Nanobody replacements at the surface of TetD

The patch this nanobody covers on the transposon Tn10 TetD protein is built from helices and neighbouring loops. It combines acidic side chains, exposed hydrophobic ones and a short polar loop. Every structure and binding outcome here is a prediction, with no experimental affinity data behind it.

Target: MDSLKRMNDALNYIEENLDGEIDFKEVARLAFCSEYHFQRMFSFLAGASLSEYIRRRRLTVAAFELNNSNIRIIDLAIKYGYKSPDSFTRAFQSLHGITPSEARYNGKSLKAYPPMTFQLSIKAIW

Starting nanobody: EVQLVESGGGLVQAGGSLRLSCVASGIRVSKHIIAWYRQPPGNERDWVATITRDAIYYADSVKGRFTVSRDNAKNTLYLQMNSLEPEDTATYYCWDIFKMIWGQGTLVTVSS

Predicted complex (target, then binder):
């Protein structure tokens, strides 16, 4: 289905830009609909708001980068769209249950919110 | 469908060199954060290196000996391994942080 493919293309664009700025005009262009229509479609299909999905995805990917690099916490926070290390730490701790500093040495307790892809299964009827 | 396929593993003598490939489909390697991991026989996975949009990070144990590079036209990530030691013997995996997808791995054996 073309509409489902467009939705997944827009989600893939979001994924590729979790570690930077997300241009929601580009999301709308890829989905062939308005930002508001995309958000409503996403909420219907996913059962959660787009903004909460992106927040959880960003915090997941930030945790993985933290554990797979020497990046400073301040640089990580800025990279994933936080104004300050303090606001990043609060959001990170709220989601993961531990601070970024703690997670650097103990990644096993981190929560992993996976990316979404929408699929249609078609079964032939005889 | 997203898929990562590692290759280039084999048997090599200590002090030798080997180049691993991670061929991706369903993603663009230039837009993703991808890590190399290794799992020595009977041990847990160890982080080796990570390539991001802006930087490349290396574990201390491989820094100066291993180099990550990317060929966007072939959608392939490379791990160049020089001055190999028996302790580098492991199955090497690439991992896409965004998609949370592992490759199947390629075995590297370094003999003394």
């Amino acid at each position: 289905m073309d509409s489902l493919k467009r939705m997944n293309d827009a989600l893939n664009y979001i994924e590729e830009n979790l570690d930077g700025e997300i241009d929601f005009k580009e999301v709308a262009r890829l989905a062939f609909c308005s930002e508001y229509h995309f958000q409503r479609m996403f909420s219907f299909l996913a059962g959660a708001s787009l903004s909460e999905y992106i927040r959880r995805r960003r915090l997941t990917v930030a945790a993985f980068e933290l554990n797979n690099s020497n990046i400073r916490i301040i640089d990580l926070a800025i990279k994933y769209g936080y104004k300050s290390p303090d606001s990043f730490t609060r959001a990170f701790q709220s989601l993961h249950g531990i601070t970024p500093s703690e997670a650097r040495y103990n990644g096993k307790s981190l929560k992993a919110y996976p990316p979404m892809t929408f699929q249609l299964s078609i079964k032939a009827i005889w | 469908e997203v898929q990562l396929v590692e290759s280039g593993g084999g048997l090599v003598q200590a002090g030798g060199s080997l180049r691993l490939s991670c061929v991706a489909s369903g993603i663009r390697v230039s837009k993703h954060i991808i890590a190399w991991y290794r799992q020595p026989p009977g041990n847990e996975r160890d982080w080796v290196a990570t390539i991001t949009r802006d930087a490349i990070y290396y574990a201390d144990s491989v820094k100066g000996r291993f180099t990550v590079s990317r060929d966007n036209a072939k959608n392939t990530l490379y791990l160049q391994m020089n001055s190999l030691e028996p302790e580098d013997t492991a199955t090497y995996y690439c991992w896409d942080i965004f998609k949370m997808i592992w490759g199947q791995g390629t075995l590297v054996t370094v003999s003394s």

Numbering is sequential along each chain, not by an antibody scheme. Replacements are always in the binder, and each candidate is compared with the parent, the best design so far.

1. I33Y+K99Q. In CDR1, I33 rests against target D19, while K99 in CDR3 only grazes target N12, E15 and P115. The predicted outcome is a gain of affinity, and this becomes the parent. Y33 hydrogen-bonds to target D19 and K79 and lies against D19 and E65. Q99 just brushes target P115, and binder F98 stops packing on target E16 and D19. Tyrosine's reach and hydroxyl plausibly explain the gain, but the two replacements are not separated.

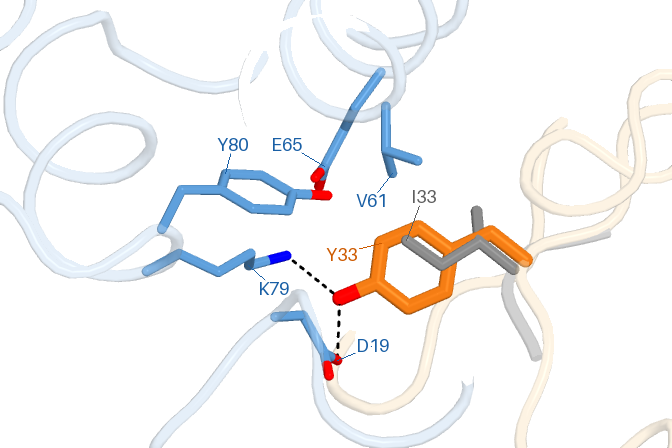
I33Y with target D19, E65 and K79; in close-ups the old side chain is gray, the new one orange and the target blue. Throughout, dashed lines are the polar contacts of just the one model drawn; the discussion ignores those that don't recur across predictions.

2. K31R. This CDR1 lysine lies against target E16. The K31R form is predicted to grip about as tightly, so the parent stays. Arginine keeps the contact and adds a salt bridge to E16, perhaps worth little because exposed charges are already well hydrated.

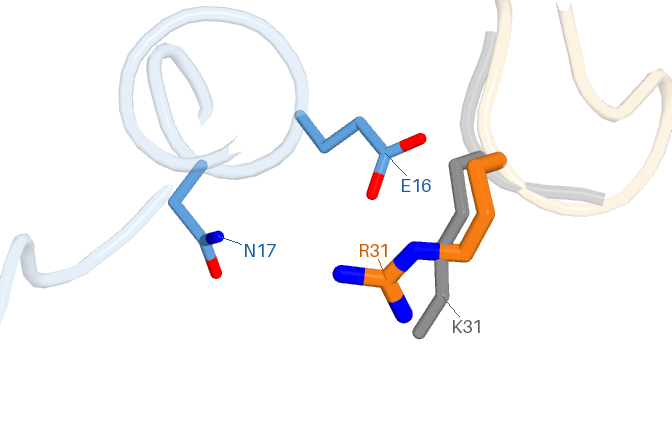
K31R beside target E16 and N17.

3. Y33K. Y33 contacts target D19, E65 and K79. Introducing lysine is expected to lower binding sharply. No reliable pose emerges. A positive charge might seem suited to the two acids, but it could also repel K79, and the ring is gone.

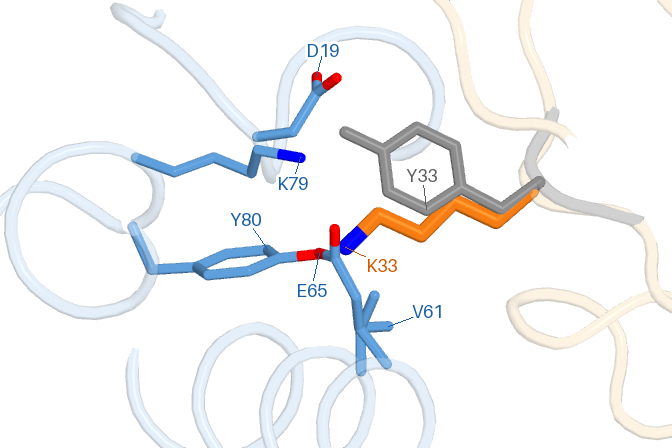
Y33K laid onto the parent's pose, with target D19, E65 and K79.

4. Y33S+I97V. Y33 bridges target D19 and K79, and I97 in CDR3 sits on target F64. Modelling suggests far poorer binding. The binder cannot be placed with confidence. Both side chains shrink, which may leave two neighbouring parts of the interface underfilled.

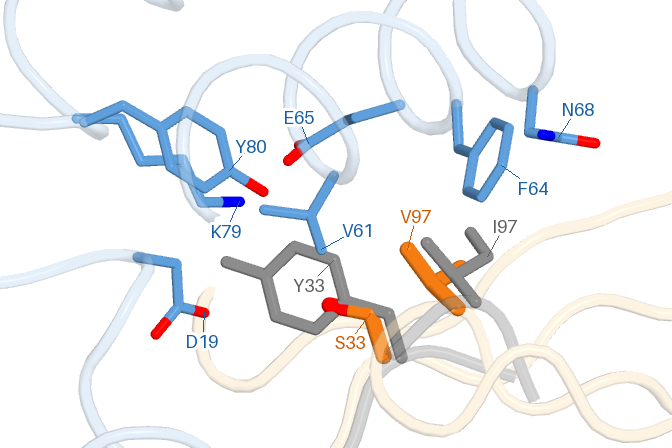
Y33S+I97V with target D19, F64, E65 and K79.

5. F98L. In CDR3, F98 packs against target E15 and V61, and its backbone hydrogen-bonds to target R57. The prediction is a loss of affinity. Leucine retains the backbone bond and V61 but loses E15, so the ring's extra reach probably matters.

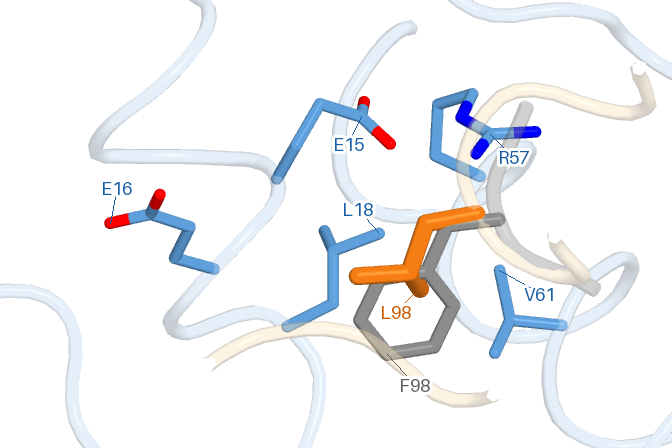
F98L among target E15, R57 and V61.

6. K31Y+W95I. K31 touches target E16, and W95 in CDR3 leans on target F64. This form is computed to grip much less tightly. Its pose is uncertain. It gives up both a positive charge beside an acid and an aromatic contact, and either could be responsible.

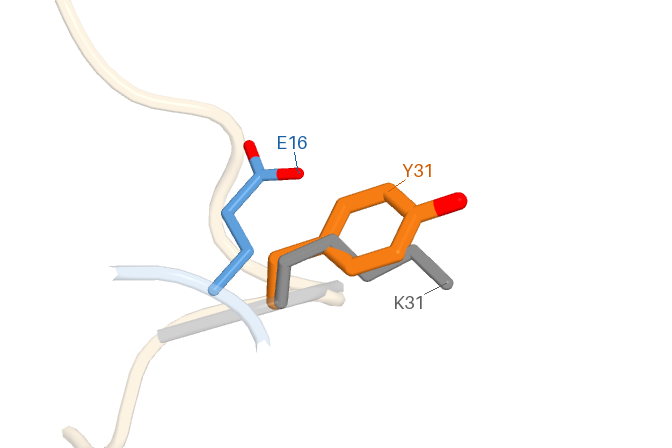
K31Y beside target E16.

7. Y33Q. The tyrosine hydrogen-bonds to target D19 and K79. Introducing glutamine is predicted to lower binding greatly. There is no trustworthy pose to inspect. Glutamine can donate and accept hydrogen bonds, so that ability alone seems insufficient here.

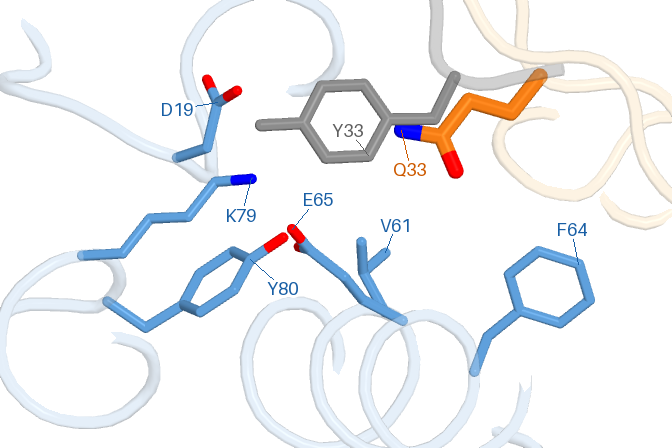
Y33Q with target D19, E65 and K79.

8. Y33S. Here the tyrosine that spans target D19, E65 and K79 is replaced on its own. The model suggests poorer binding. Serine hardly reaches D19, although binder F98 regains contact there. Its hydroxyl is probably too near the backbone to stand in for tyrosine's. The loss is milder than in candidate 4, implying that I97V does additional harm there.

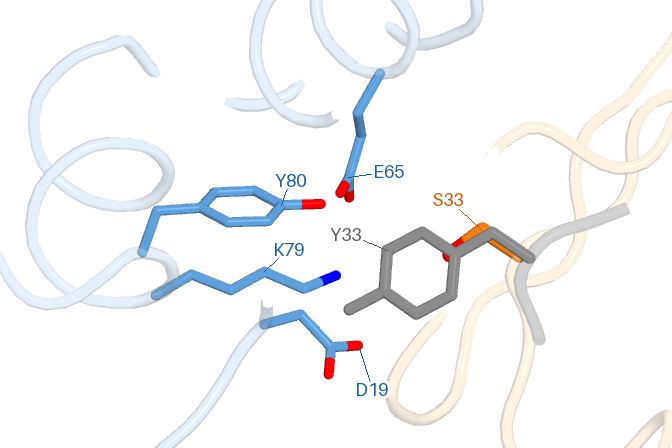
Y33S with target D19, E65 and K79.

9. Y33M+W95L. Y33 contacts target D19, E65 and K79, and W95 touches target F64. The predicted outcome is essentially no change in affinity, and the parent is retained. M33 packs on D19 and E65 without the hydrogen bonds, while L95 has no stable contact. Binder R53 gains a hydrogen bond to target N17, and binder F98 returns to target E16 and D19. Methionine's long nonpolar chain may replace much of the ring's packing, with those new contacts offsetting the losses.

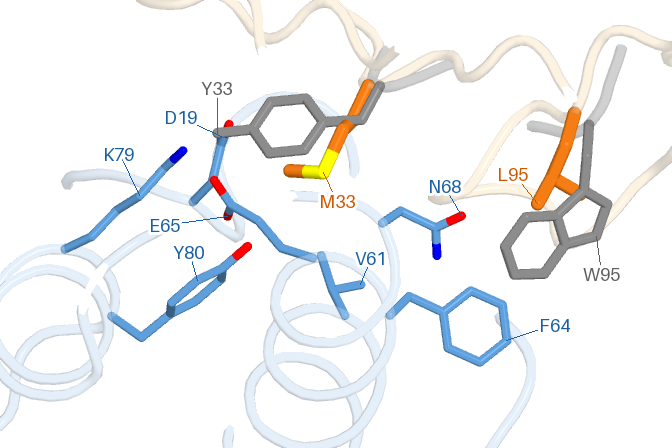
Y33M+W95L with target D19, F64, E65 and K79.

10. Y33V+D54G. Y33 bonds to target D19 and K79, and D54 in CDR2 only skims K79. This form is expected to grip far less tightly. No dependable pose is found. Valine may be too short, and glycine removes a negative charge near K79 and may loosen the loop, but their shares are unknown.

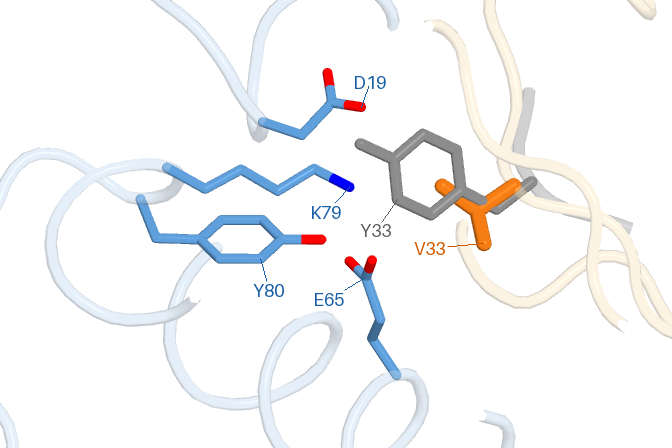
Y33V with target D19, E65 and K79.

11. R53K. In CDR2, R53 hydrogen-bonds to the backbone of target E16 and forms a salt bridge with target D19. Introducing lysine is predicted to raise binding, and this is the new parent. K53 preserves both interactions and also packs against D19. The slimmer side chain probably fits this acidic spot more closely.

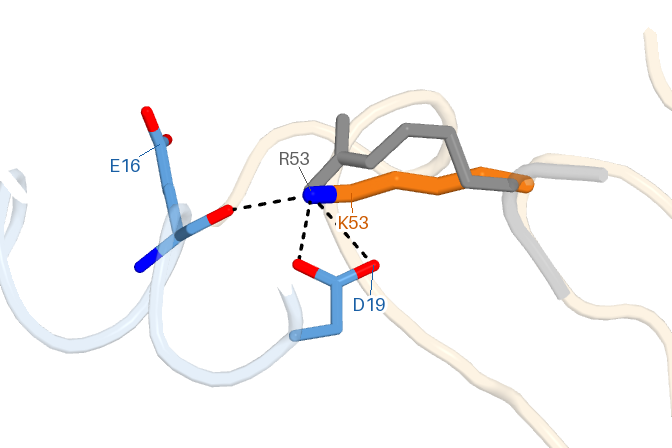
R53K with target E16 and D19.

12. Y57W+I97M. In the parent, Y57 in CDR2 touches target S69, and I97 touches target F64. The computation suggests better binding, and both are carried forward. W57 covers target S69, N70 and I71, while M97 reaches target V61, F64, E65 and N68. A broader ring and a longer, flexible chain each appear to bury more surface, though neither is tested alone.

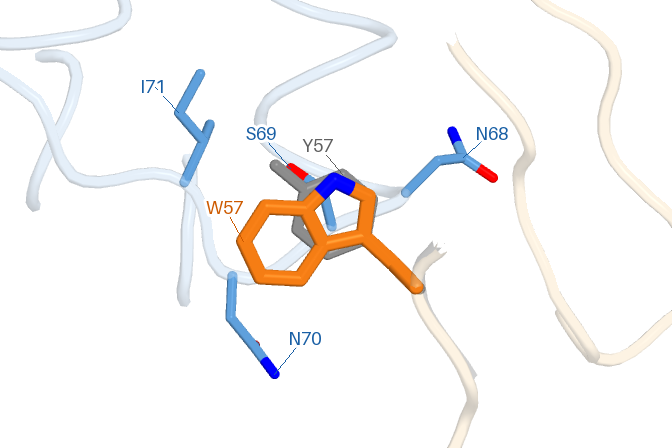
Y57W against target N68, S69, N70 and I71.

13. Y33G+F98L. Y33 contacts target D19, E65 and K79, and F98 lies on target E15 and V61. The prediction is a large loss of affinity. Glycine makes no lasting contact, and leucine again keeps target R57 and V61 but misses E15. The drop exceeds that of F98L on an earlier parent, suggesting that emptying position 33 adds to the cost.

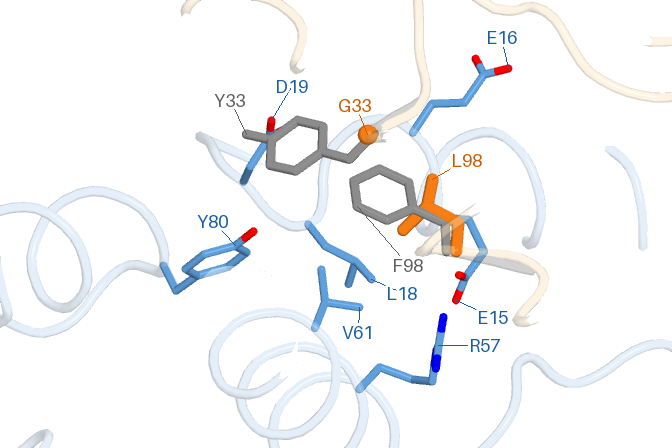
Y33G+F98L with target E15, D19, R57 and V61.

14. T50V+F98W. T50 in CDR2 packs on target N68 and hydrogen-bonds to its backbone, while F98 contacts target E15, R57 and V61. This form is modelled to grip much less tightly. Its placement is unresolved. Valine lacks threonine's hydroxyl and tryptophan may be too bulky, so either could be at fault.

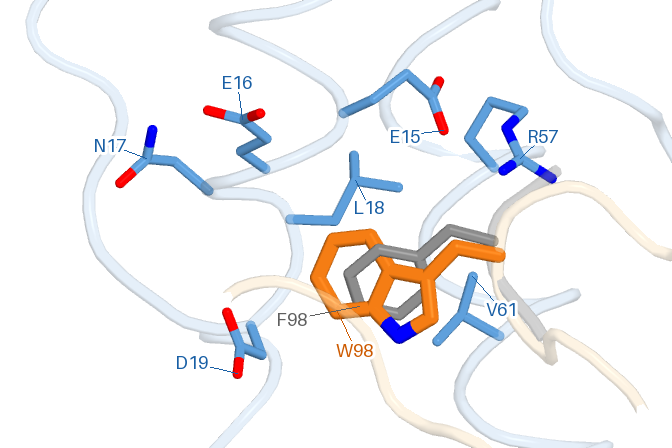
F98W among target E15, R57 and V61.

15. Y33P. The tyrosine ring lies along target D19 and E65, with hydrogen bonds to D19 and K79. Introducing proline is expected to lower binding. P33 holds no steady contact, and binder M97 loses target V61. Binder F98 picks up target E16, L18 and D19, which may partly cushion the loss.

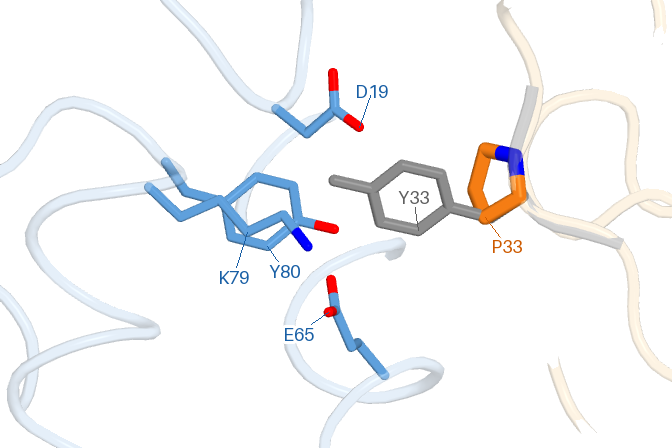
Y33P with target D19, E65 and K79.

16. Y33E. Y33 sits among target D19, E65 and K79. Modelling suggests far poorer binding. The pose cannot be determined reliably. Glutamate could pair with K79, but it would likely be repelled by the two acids.

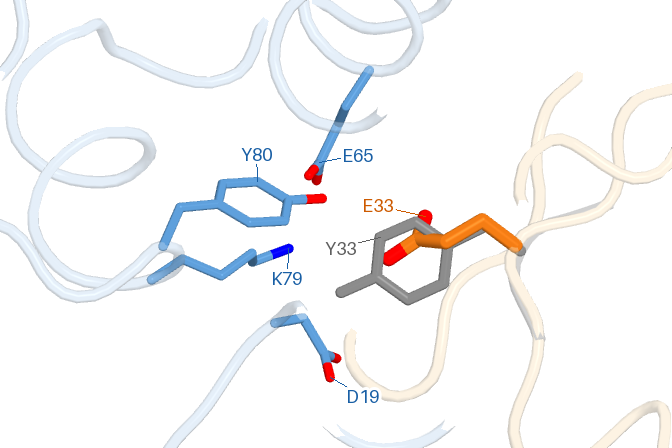
Y33E laid onto the parent's pose, with target D19, E65 and K79.

The best design is candidate 12, carrying I33Y+R53K+Y57W+I97M+K99Q. It has a confidently modelled interface and is predicted to bind far better than the start.

Final nanobody: EVQLVESGGGLVQAGGSLRLSCVASGIRVSKHYIAWYRQPPGNERDWVATITKDAIWYADSVKGRFTVSRDNAKNTLYLQMNSLEPEDTATYYCWDMFQMIWGQGTLVTVSS

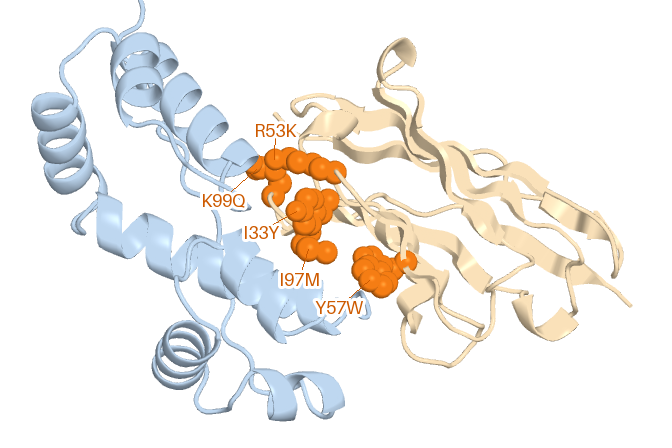
The final complex, with the target pale blue, the binder pale orange and side chains that differ from the start as orange spheres.

So what does this target want? Around target E16 and D19, the predictions favor positive binder side chains: R28, lysine or arginine at 31, and lysine over arginine at 53. Binder position 33 seems to need a long side chain with substantial nonpolar surface. Tyrosine also bonds to target D19 and K79, while methionine holds level in the one combination tried. Binder D54 pairs with K79 in the final model.

Over target V61 and F64, the predictions favor hydrophobic coverage from CDR3, supplied by M97, F98, M100 and W95, though W95 may be replaceable. Target N68 takes hydrogen bonds from binder Y37, W47 and T50, and the adjoining loop accommodates the broad ring of W57.

The predictions argue against small residues, proline, glutamine or either charge at binder position 33, against leucine at 98, and probably against valine at 97. K31Y+W95I and T50V+F98W are also disfavored, but are only tested as pairs.